# Tuning a minibinder against a hotdog domain

The starting design was an 88-residue minibinder that laid its first helix across a hotdog domain-containing protein from Gammaproteobacteria. All structures and effects on binding described here came from a prediction model, not from laboratory tests.

Target: KQRRPADGFTYYLAGTDHTRFKRPVVPGDQLVMESRLLADRRGVMKFECQAFVDEDLACTSEITCMEREI

Starting design: MVYVFVFRARDKDGKELAKTPAISRSLKLALLELFYMLAALGTRVRVPIKINETLTFKDADGNEYEFIATTADSIEEAEEFIKRVLKE

The two are predicted to dock like this:
Amino acid sequence: KQRRPADGFTYYLAGTDHTRFKRPVVPGDQLVMESRLLADRRGVMKFECQAFVDEDLACTSEITCMEREI
Amino acid sequence: MVYVFVFRARDKDGKELAKTPAISRSLKLALLELFYMLAALGTRVRVPIKINETLTFKDADGNEYEFIATTADSIEEAEEFIKRVLKE
């Protein structure tokens, strides 16, 4: 299960992969962001992430995070 | 002009759990910073984030999250903004 700051951990961005921008995002847009865990090994996690504006997919990316103790 | 993001989390007792500032010259790169900040919230999290607004929310355990997304005219102004926010 993914750990949260209340569990004494936070996450550090380690990398991105397969980043696609599907439409422009401008200041004032309302973003809905969604992430899905793809892998979690030894405190290194990879997520599939998507950002939507008005139900349109605006951005997708795979991000790699490192777990770090607070 | 740069984009400025600050994510803060506190537990139900007010203990600081996280402070994560970010400055980006590109809105596209700013979205990547948002993704990693939000990944800590769960495996399938939908959080409406509106740039140029401060958002606050709580989880079921009483932890409070504050997400600030704004713009500044320069990196120096962004750093000053971050200092002010993180003192709070």

From that helix, the binder's Phe35 reached into a largely hydrophobic patch around target Met33, Cys49 and Ile63. The binder's third strand ran past target Gln30 to Glu34, while its Ala9 and Leu17 met target Pro5. Each mutant was built on, and compared with, the baseline, meaning the best design up to that point.

## The third strand and the Pro27 loop

The first mutant combined p.Pro48Ser and p.Ile49Leu in the binder's third strand. Pro48 had rested against target Gln30, and Ile49 had only grazed target Asp29 to Leu31. The modelled interface improved greatly, and both changes entered the baseline. Ser48 hydrogen-bonded to Gln30, while Leu49 met target Met33 and paired its backbone with target Leu31. Proline lacks a backbone NH and constrains a strand, so removing it may have eased pairing, though neither change was tested alone.

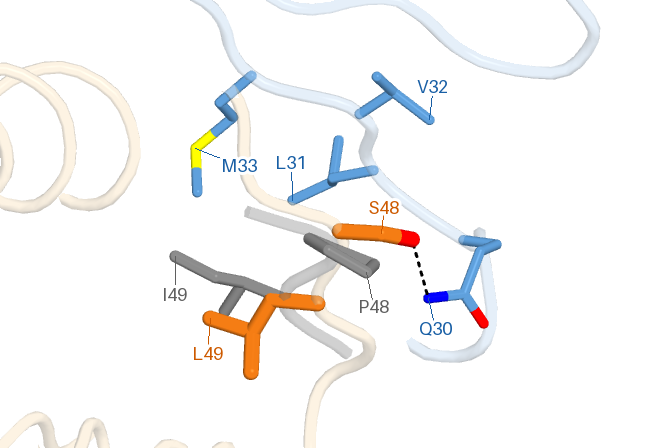
Binder changes p.Pro48Ser and p.Ile49Leu beside target Gln30 to Met33, with old side chains gray, new ones orange and target residues blue. These views use one predicted model apiece and draw its polar contacts as dashes; the discussion ignores those that don't recur across predictions.

In the binder's first strand, p.Tyr3Trp replaced a ring that lay against target Pro27. The calculation favored it, and it was kept. Trp3 touched both Val26 and Pro27 of the target, its broader ring probably covering more of this nonpolar loop.

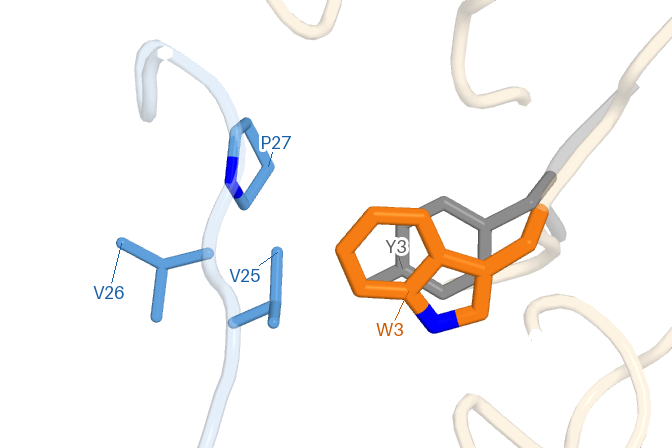
The p.Tyr3Trp change beside target Val25, Val26 and Pro27.

Next, p.Leu49Val shortened the binder residue that paired with target Leu31 and leaned on Met33. This mutant underperformed in silico. Valine preserved the backbone bond but lost Met33, suggesting that side-chain reach mattered alongside strand pairing.

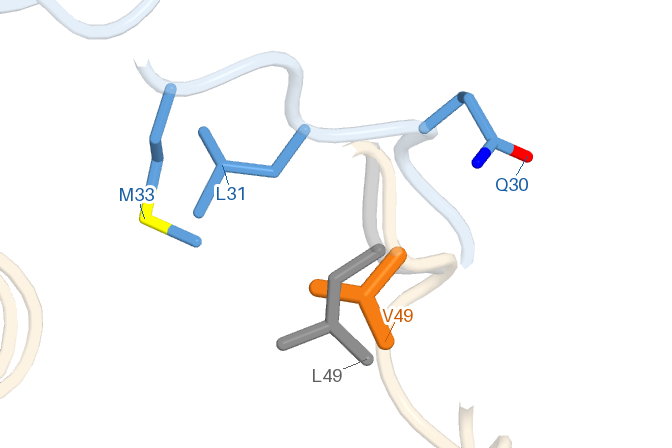
The p.Leu49Val change with target Gln30, Leu31 and Met33.

## The helix and its flanking strand

The binder's helix then received p.Leu34Pro, p.Phe35Leu, p.Tyr36Gln and p.Leu38Ala together. Leu34 had touched target Met33, Phe35 the patch around Cys49, Tyr36 target Tyr11 to Leu13, and Leu38 target Met33 and Ser35. The calculation strongly disfavored the set, and the model could no longer place the binder reliably. A proline inside a helix is a plausible culprit, but the effects could not be separated.

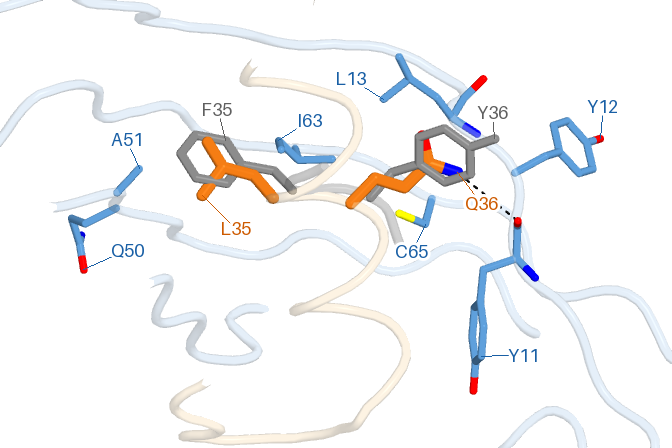
The p.Phe35Leu and p.Tyr36Gln changes near target Tyr11 to Leu13, Gln50, Ala51, Ile63 and Cys65.

At the start of the binder's third strand, p.Arg44Ala removed a side chain that only brushed target Ser35 and Arg36. Predicted binding was essentially unchanged, and the baseline kept arginine. Alanine made similarly faint contact, so the long, charged side chain seemed to contribute little.

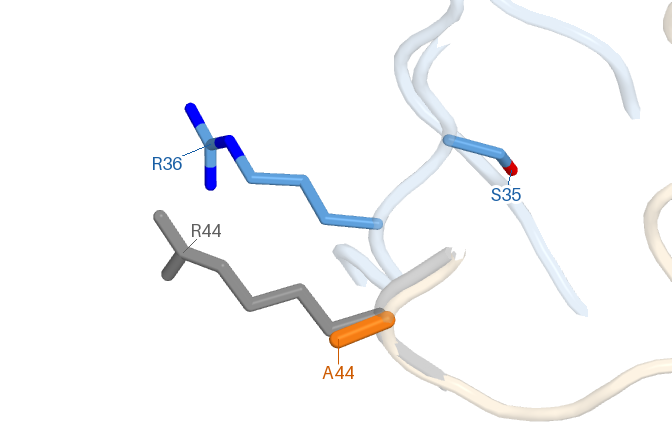
The p.Arg44Ala change next to target Ser35 and Arg36.

Near the end of the binder's helix, Ala40 sat against target Pro5 and Tyr11 before p.Ala40Asn. The change was expected to enhance affinity and was carried forward. Asn40 retained Pro5 but lost Tyr11, so these contacts did not explain the gain. An amide may suit the nearby polar groups, such as target Thr10.

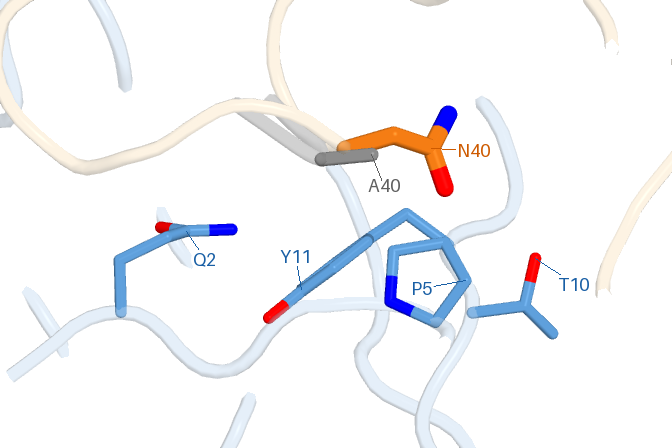
The p.Ala40Asn change among target Gln2, Pro5, Thr10 and Tyr11.

Another mutant joined p.Lys28Asn and p.Tyr36Ala in the binder's helix with p.Thr43Glu and p.Val45Ala just beyond it. Lys28 had touched target Phe21, and Tyr36 target Tyr12 and Leu13. Thr43 had met target Gln2 and paired its backbone with Leu37, as Val45 did with target Ser35. The combination outperformed the baseline in silico and replaced it. Asn28 stayed on Phe21, Ala36 kept only Leu13, both backbone pairings survived, and Glu43 added a backbone hydrogen bond to Gln2. The new bond or reduced bulk might have helped, but no single change could be credited.

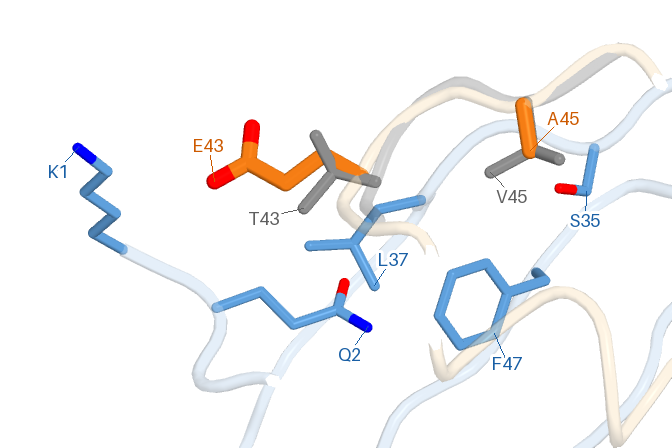
The p.Thr43Glu and p.Val45Ala changes with target Lys1, Gln2, Ser35, Leu37 and Phe47.

## Around the rim

With p.Trp3Phe, a smaller ring replaced the binder's tryptophan over target Val26 and Pro27. The calculation showed no real preference, so Trp3 stayed. Phe3 touched only Pro27, while binder Leu27 picked up Val26, perhaps in compensation. Ring size alone therefore seemed an incomplete explanation for the earlier gain over tyrosine.

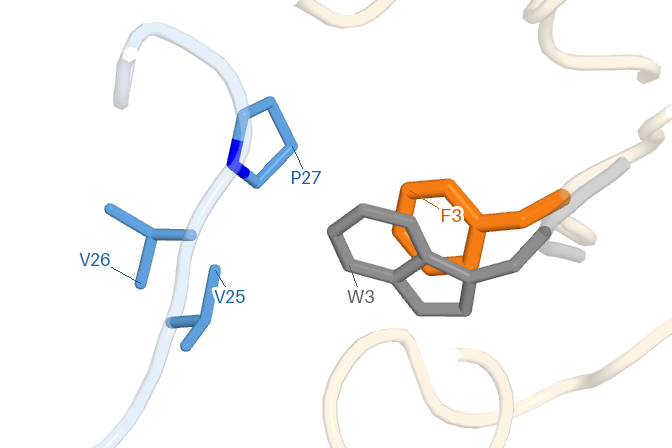
The p.Trp3Phe change beside target Val25, Val26 and Pro27.

The binder's Ala36, in contact with target Leu13, was enlarged by p.Ala36Ile. The modelled interface deteriorated. Isoleucine added target Tyr12, but neighboring binder residues lost their contacts with target Thr16, Leu13 and Met33. A side chain branched so near the backbone may have nudged the helix out of position.

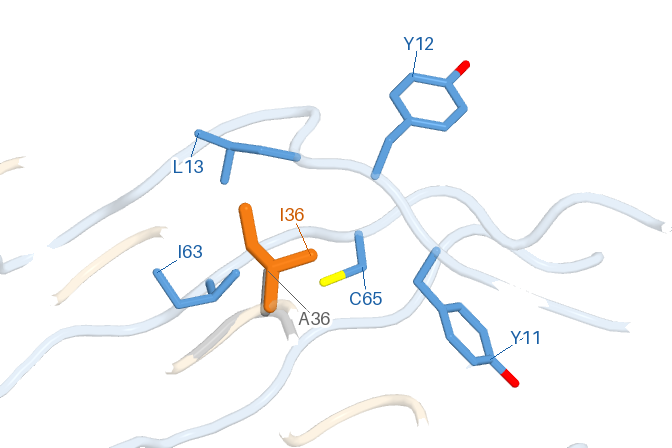
The p.Ala36Ile change with target Tyr11 to Leu13, Ile63 and Cys65.

Then came p.Asp59Trp, at a binder residue that had formed a salt bridge with target Arg4 in the starting design but now merely skimmed it. This was expected to reduce affinity sharply. Trp59 found no stable partner on the target. Losing a negative charge near Arg4 or disturbing the binder's own fold could be responsible; so faint a contact did not explain the size of the effect.

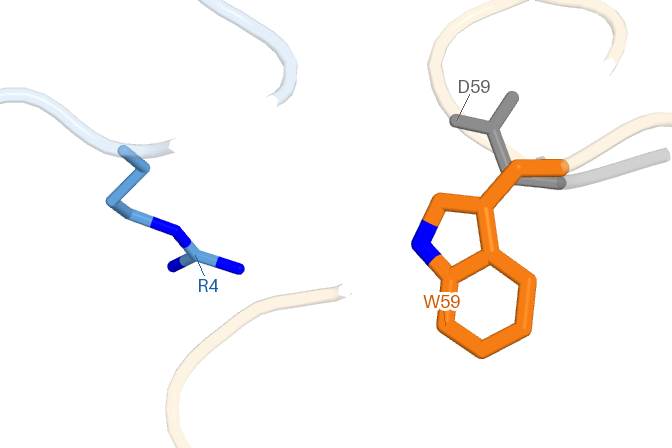
The p.Asp59Trp change and target Arg4.

A more scattered mutant carried p.Leu17Phe, p.Leu32Asn, p.Ala39Ile and p.Arg44Tyr. On the target, Leu17 had touched Pro5 and Ala6; Leu32 had met Thr16, Phe21 and Ile63; Ala39 had contacted Gln2, Tyr11 and Phe47; and Arg44 had lain against Arg36. The calculation disfavored it. Asn32 and Tyr44 formed hydrogen bonds to target Ser61 and Glu34, respectively, and Ile39 reached target Cys65 but lost a backbone bond to Gln2. Phe17 shifted to target Gln2 and Arg4, and several binder residues left Pro5. The new bonds perhaps could not repay the lost nonpolar contacts, though blame could not be assigned to one change.

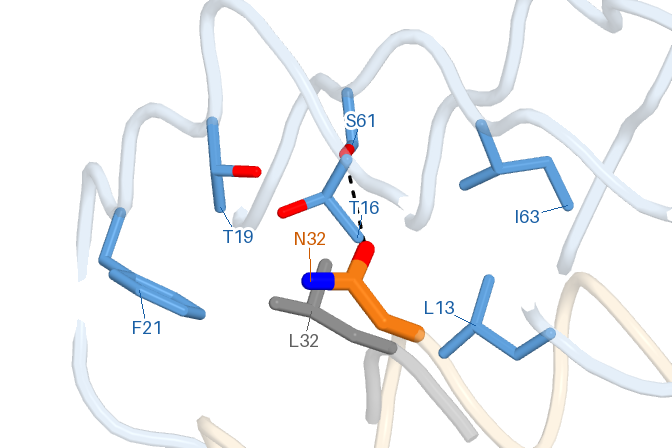
The p.Leu32Asn change among target Leu13, Thr16, Thr19, Phe21, Ser61 and Ile63.

## Both sides of the target's Met33 strand

In the binder's third strand, p.Arg46Lys altered a residue that lay along target Val32 and formed a salt bridge with Glu34. The two versions performed about equally in silico, and arginine remained. Lysine reproduced both interactions, so either long, positive side chain appeared sufficient.

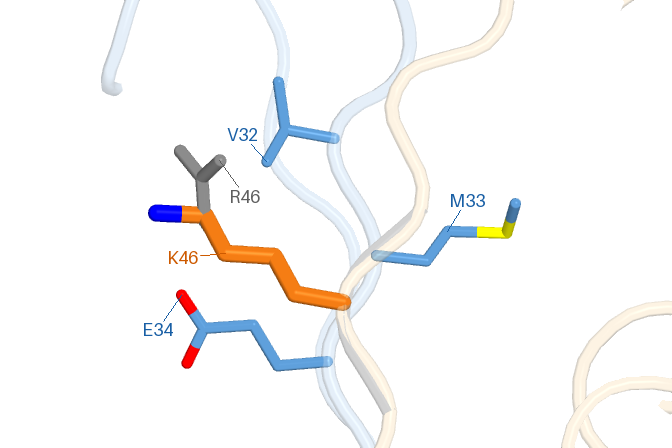
The p.Arg46Lys change over target Val32, Met33 and Glu34.

The helix change p.Leu34Tyr put an aromatic ring where the binder's leucine met target Met33. The modelled interface deteriorated severely. Tyr34 still touched Met33, while contacts shifted at binder Leu38 and Ile51. Crowding between the binder's helix and strand was a possible cause, although the contacts did not establish it.

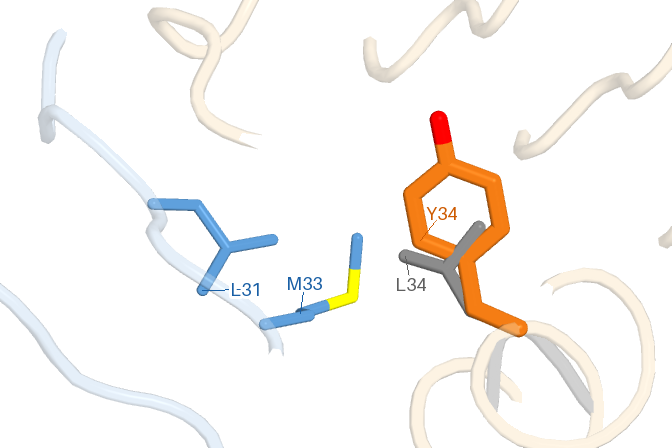
The p.Leu34Tyr change beside target Leu31 and Met33.

Next, p.Phe35Ile was paired with p.Gly42Val. The binder's Phe35 had spanned target Met33, Cys49, Gln50, Ala51, Cys59, Ser61 and Ile63, whereas Gly42, in the loop after the helix, only brushed target Gln2, Arg4 and Phe47. This pair underperformed by a wide margin in silico. Ile35 retained just Met33, Cys49 and Ile63, and Val42 made a backbone hydrogen bond to target Ser35. Isoleucine may have fitted the helix poorly, or the turn may have needed glycine's flexibility.

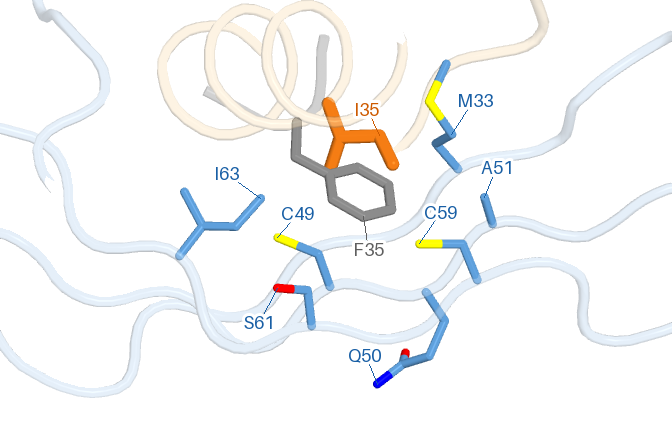
The p.Phe35Ile change facing target Met33, Cys49 to Ala51, Cys59, Ser61 and Ile63.

The binder's Ser48, hydrogen-bonded to target Gln30, was the site of p.Ser48Leu. This change was expected to reduce affinity. Leucine touched target Val32 but gave up the hydrogen bond, and binder Val47 lost target Met33. A small polar residue apparently suited this spot better than added hydrophobic bulk.

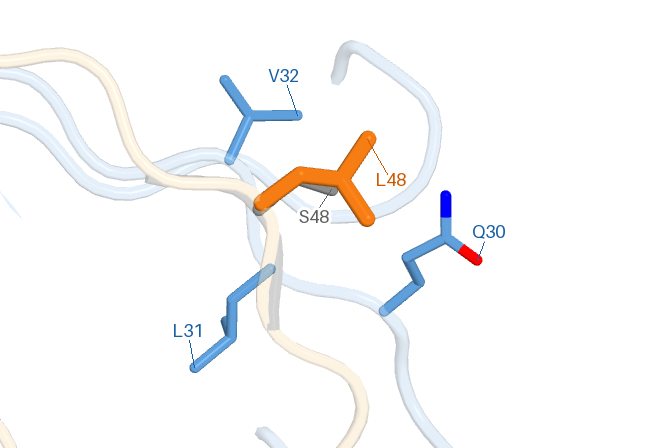
The p.Ser48Leu change alongside target Gln30, Leu31 and Val32.

## The Pro5 contact, the central patch and the strand entrance

In the binder's second strand, p.Ala18Pro replaced a residue resting on target Pro5. The calculation disfavored it heavily. Pro18 contacted target Ile70 instead, and binder Glu43 lost its backbone bond to target Gln2. Proline probably distorted the strand and shifted this side of the interface.

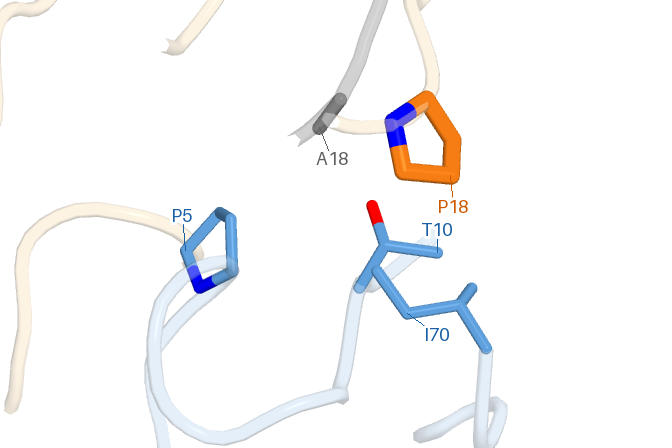
The p.Ala18Pro change with target Pro5, Thr10 and Ile70.

Back in the helix, p.Phe35Leu was tried alone, replacing the binder's ring in the patch around target Met33, Cys49 and Ile63. The modelled interface improved, and leucine joined the baseline. Leu35 touched only those residues, but binder Leu27, Leu31 and Leu38 gained target Pro24, Val25 and Glu34, respectively. The smaller side chain may have let the whole helix settle better. Since Ile35 had made the same contacts, that mutant's poor showing more likely reflected its branching or the accompanying Val42. Leucine by itself also could not account for the collapse of the Pro34-containing mutant.

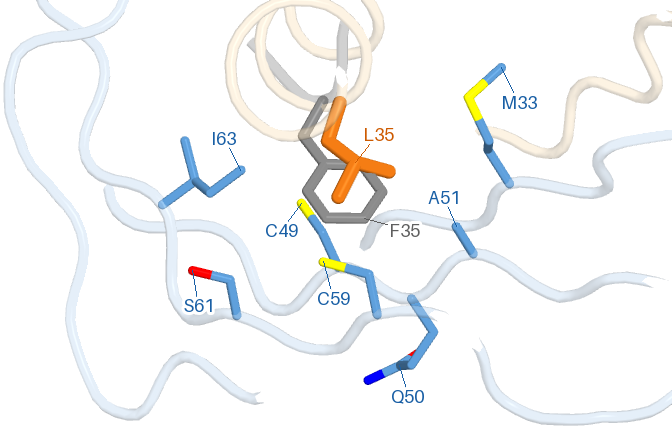
The p.Phe35Leu change facing target Met33, Cys49 to Ala51, Cys59, Ser61 and Ile63.

A further mutant combined p.Phe7Val, p.Ala36Val, p.Ala45Tyr and p.Asn52Gln. The binder's Phe7 had touched target Pro5, Ala36 target Leu13, and Asn52 only the fringe of target Pro27 and Gly28, while Ala45 paired with the backbone of target Ser35. Predicted affinity fell steeply. Val36 added target Ile63, Tyr45 bonded further with Ser35, and Gln52 met Pro27. However, Val7 had no lasting target contact, and binder Ala9 and Leu17 also left Pro5. That loss, or branching at position 36, may have contributed, but neither was isolated here.

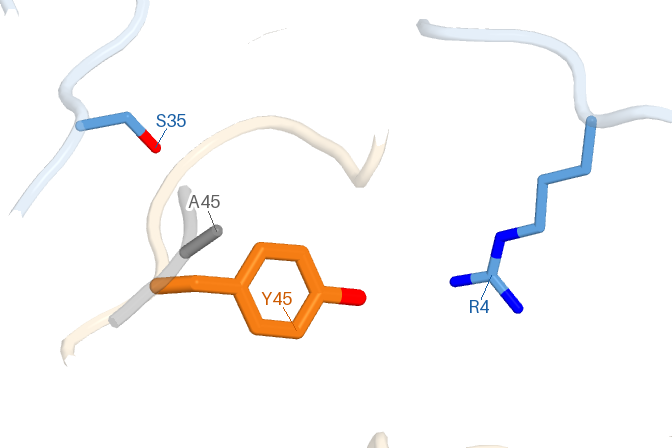
The p.Ala45Tyr change near target Arg4 and Ser35.

With p.Arg44Lys, lysine replaced the binder arginine lying against target Arg36. The calculation rated the two about the same, leaving the baseline in place. Lys44 only grazed target Ser35 and Arg36; as with alanine, little seemed to depend on this side chain.

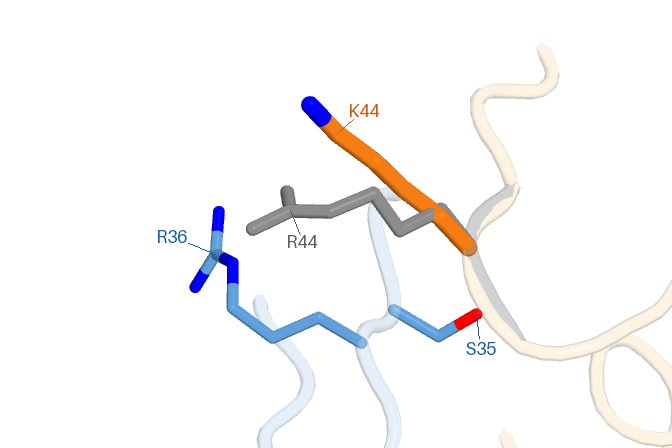
The p.Arg44Lys change next to target Ser35 and Arg36.

## The interface as a whole

The best design carried p.Tyr3Trp, p.Lys28Asn, p.Phe35Leu, p.Tyr36Ala, p.Ala40Asn, p.Thr43Glu, p.Val45Ala, p.Pro48Ser and p.Ile49Leu. It far outperformed the starting design in silico, with a confidently modelled interface.

Final design: MVWVFVFRARDKDGKELAKTPAISRSLNLALLELLAMLANLGERARVSLKINETLTFKDADGNEYEFIATTADSIEEAEEFIKRVLKE

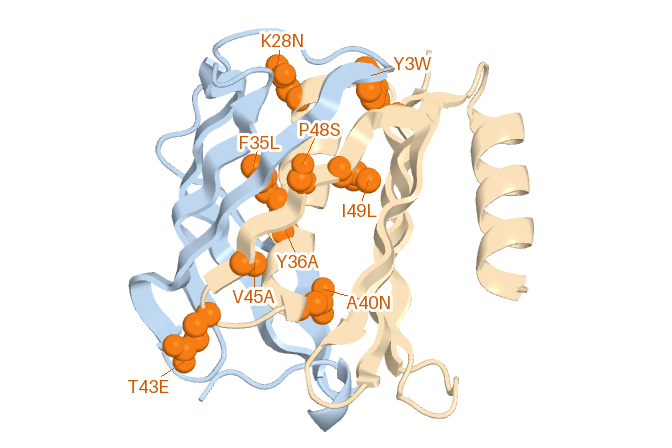
The final complex, with the target pale blue, the binder pale orange and side chains that differ from the start as orange spheres.

The predictions favored a binder whose third strand paired with the target's backbone from Gly28 to Leu37. Along it, they preferred Leu49 reaching target Met33 and a small polar Ser48 facing target Gln30. Arginine or lysine served at binder position 46, opposite target Glu34, while position 44 was tolerant.

On the binder's helix, the calculations favored leucine at 34 against target Met33, leucine at 35 in the Met33, Cys49 and Ile63 patch, alanine over isoleucine at 36, and asparagine at 40. At the edges, they favored tryptophan or phenylalanine at binder position 3 over target Pro27, an intact nonpolar cluster around target Pro5, and retaining binder Asp59.

They disfavored proline in the binder's second strand and probably in its helix, bulky aromatics at 34 and 59, and a shortened side chain at 49. Extra contacts at a changed residue were no guarantee of predicted improvement, particularly when other parts of the binder lost theirs.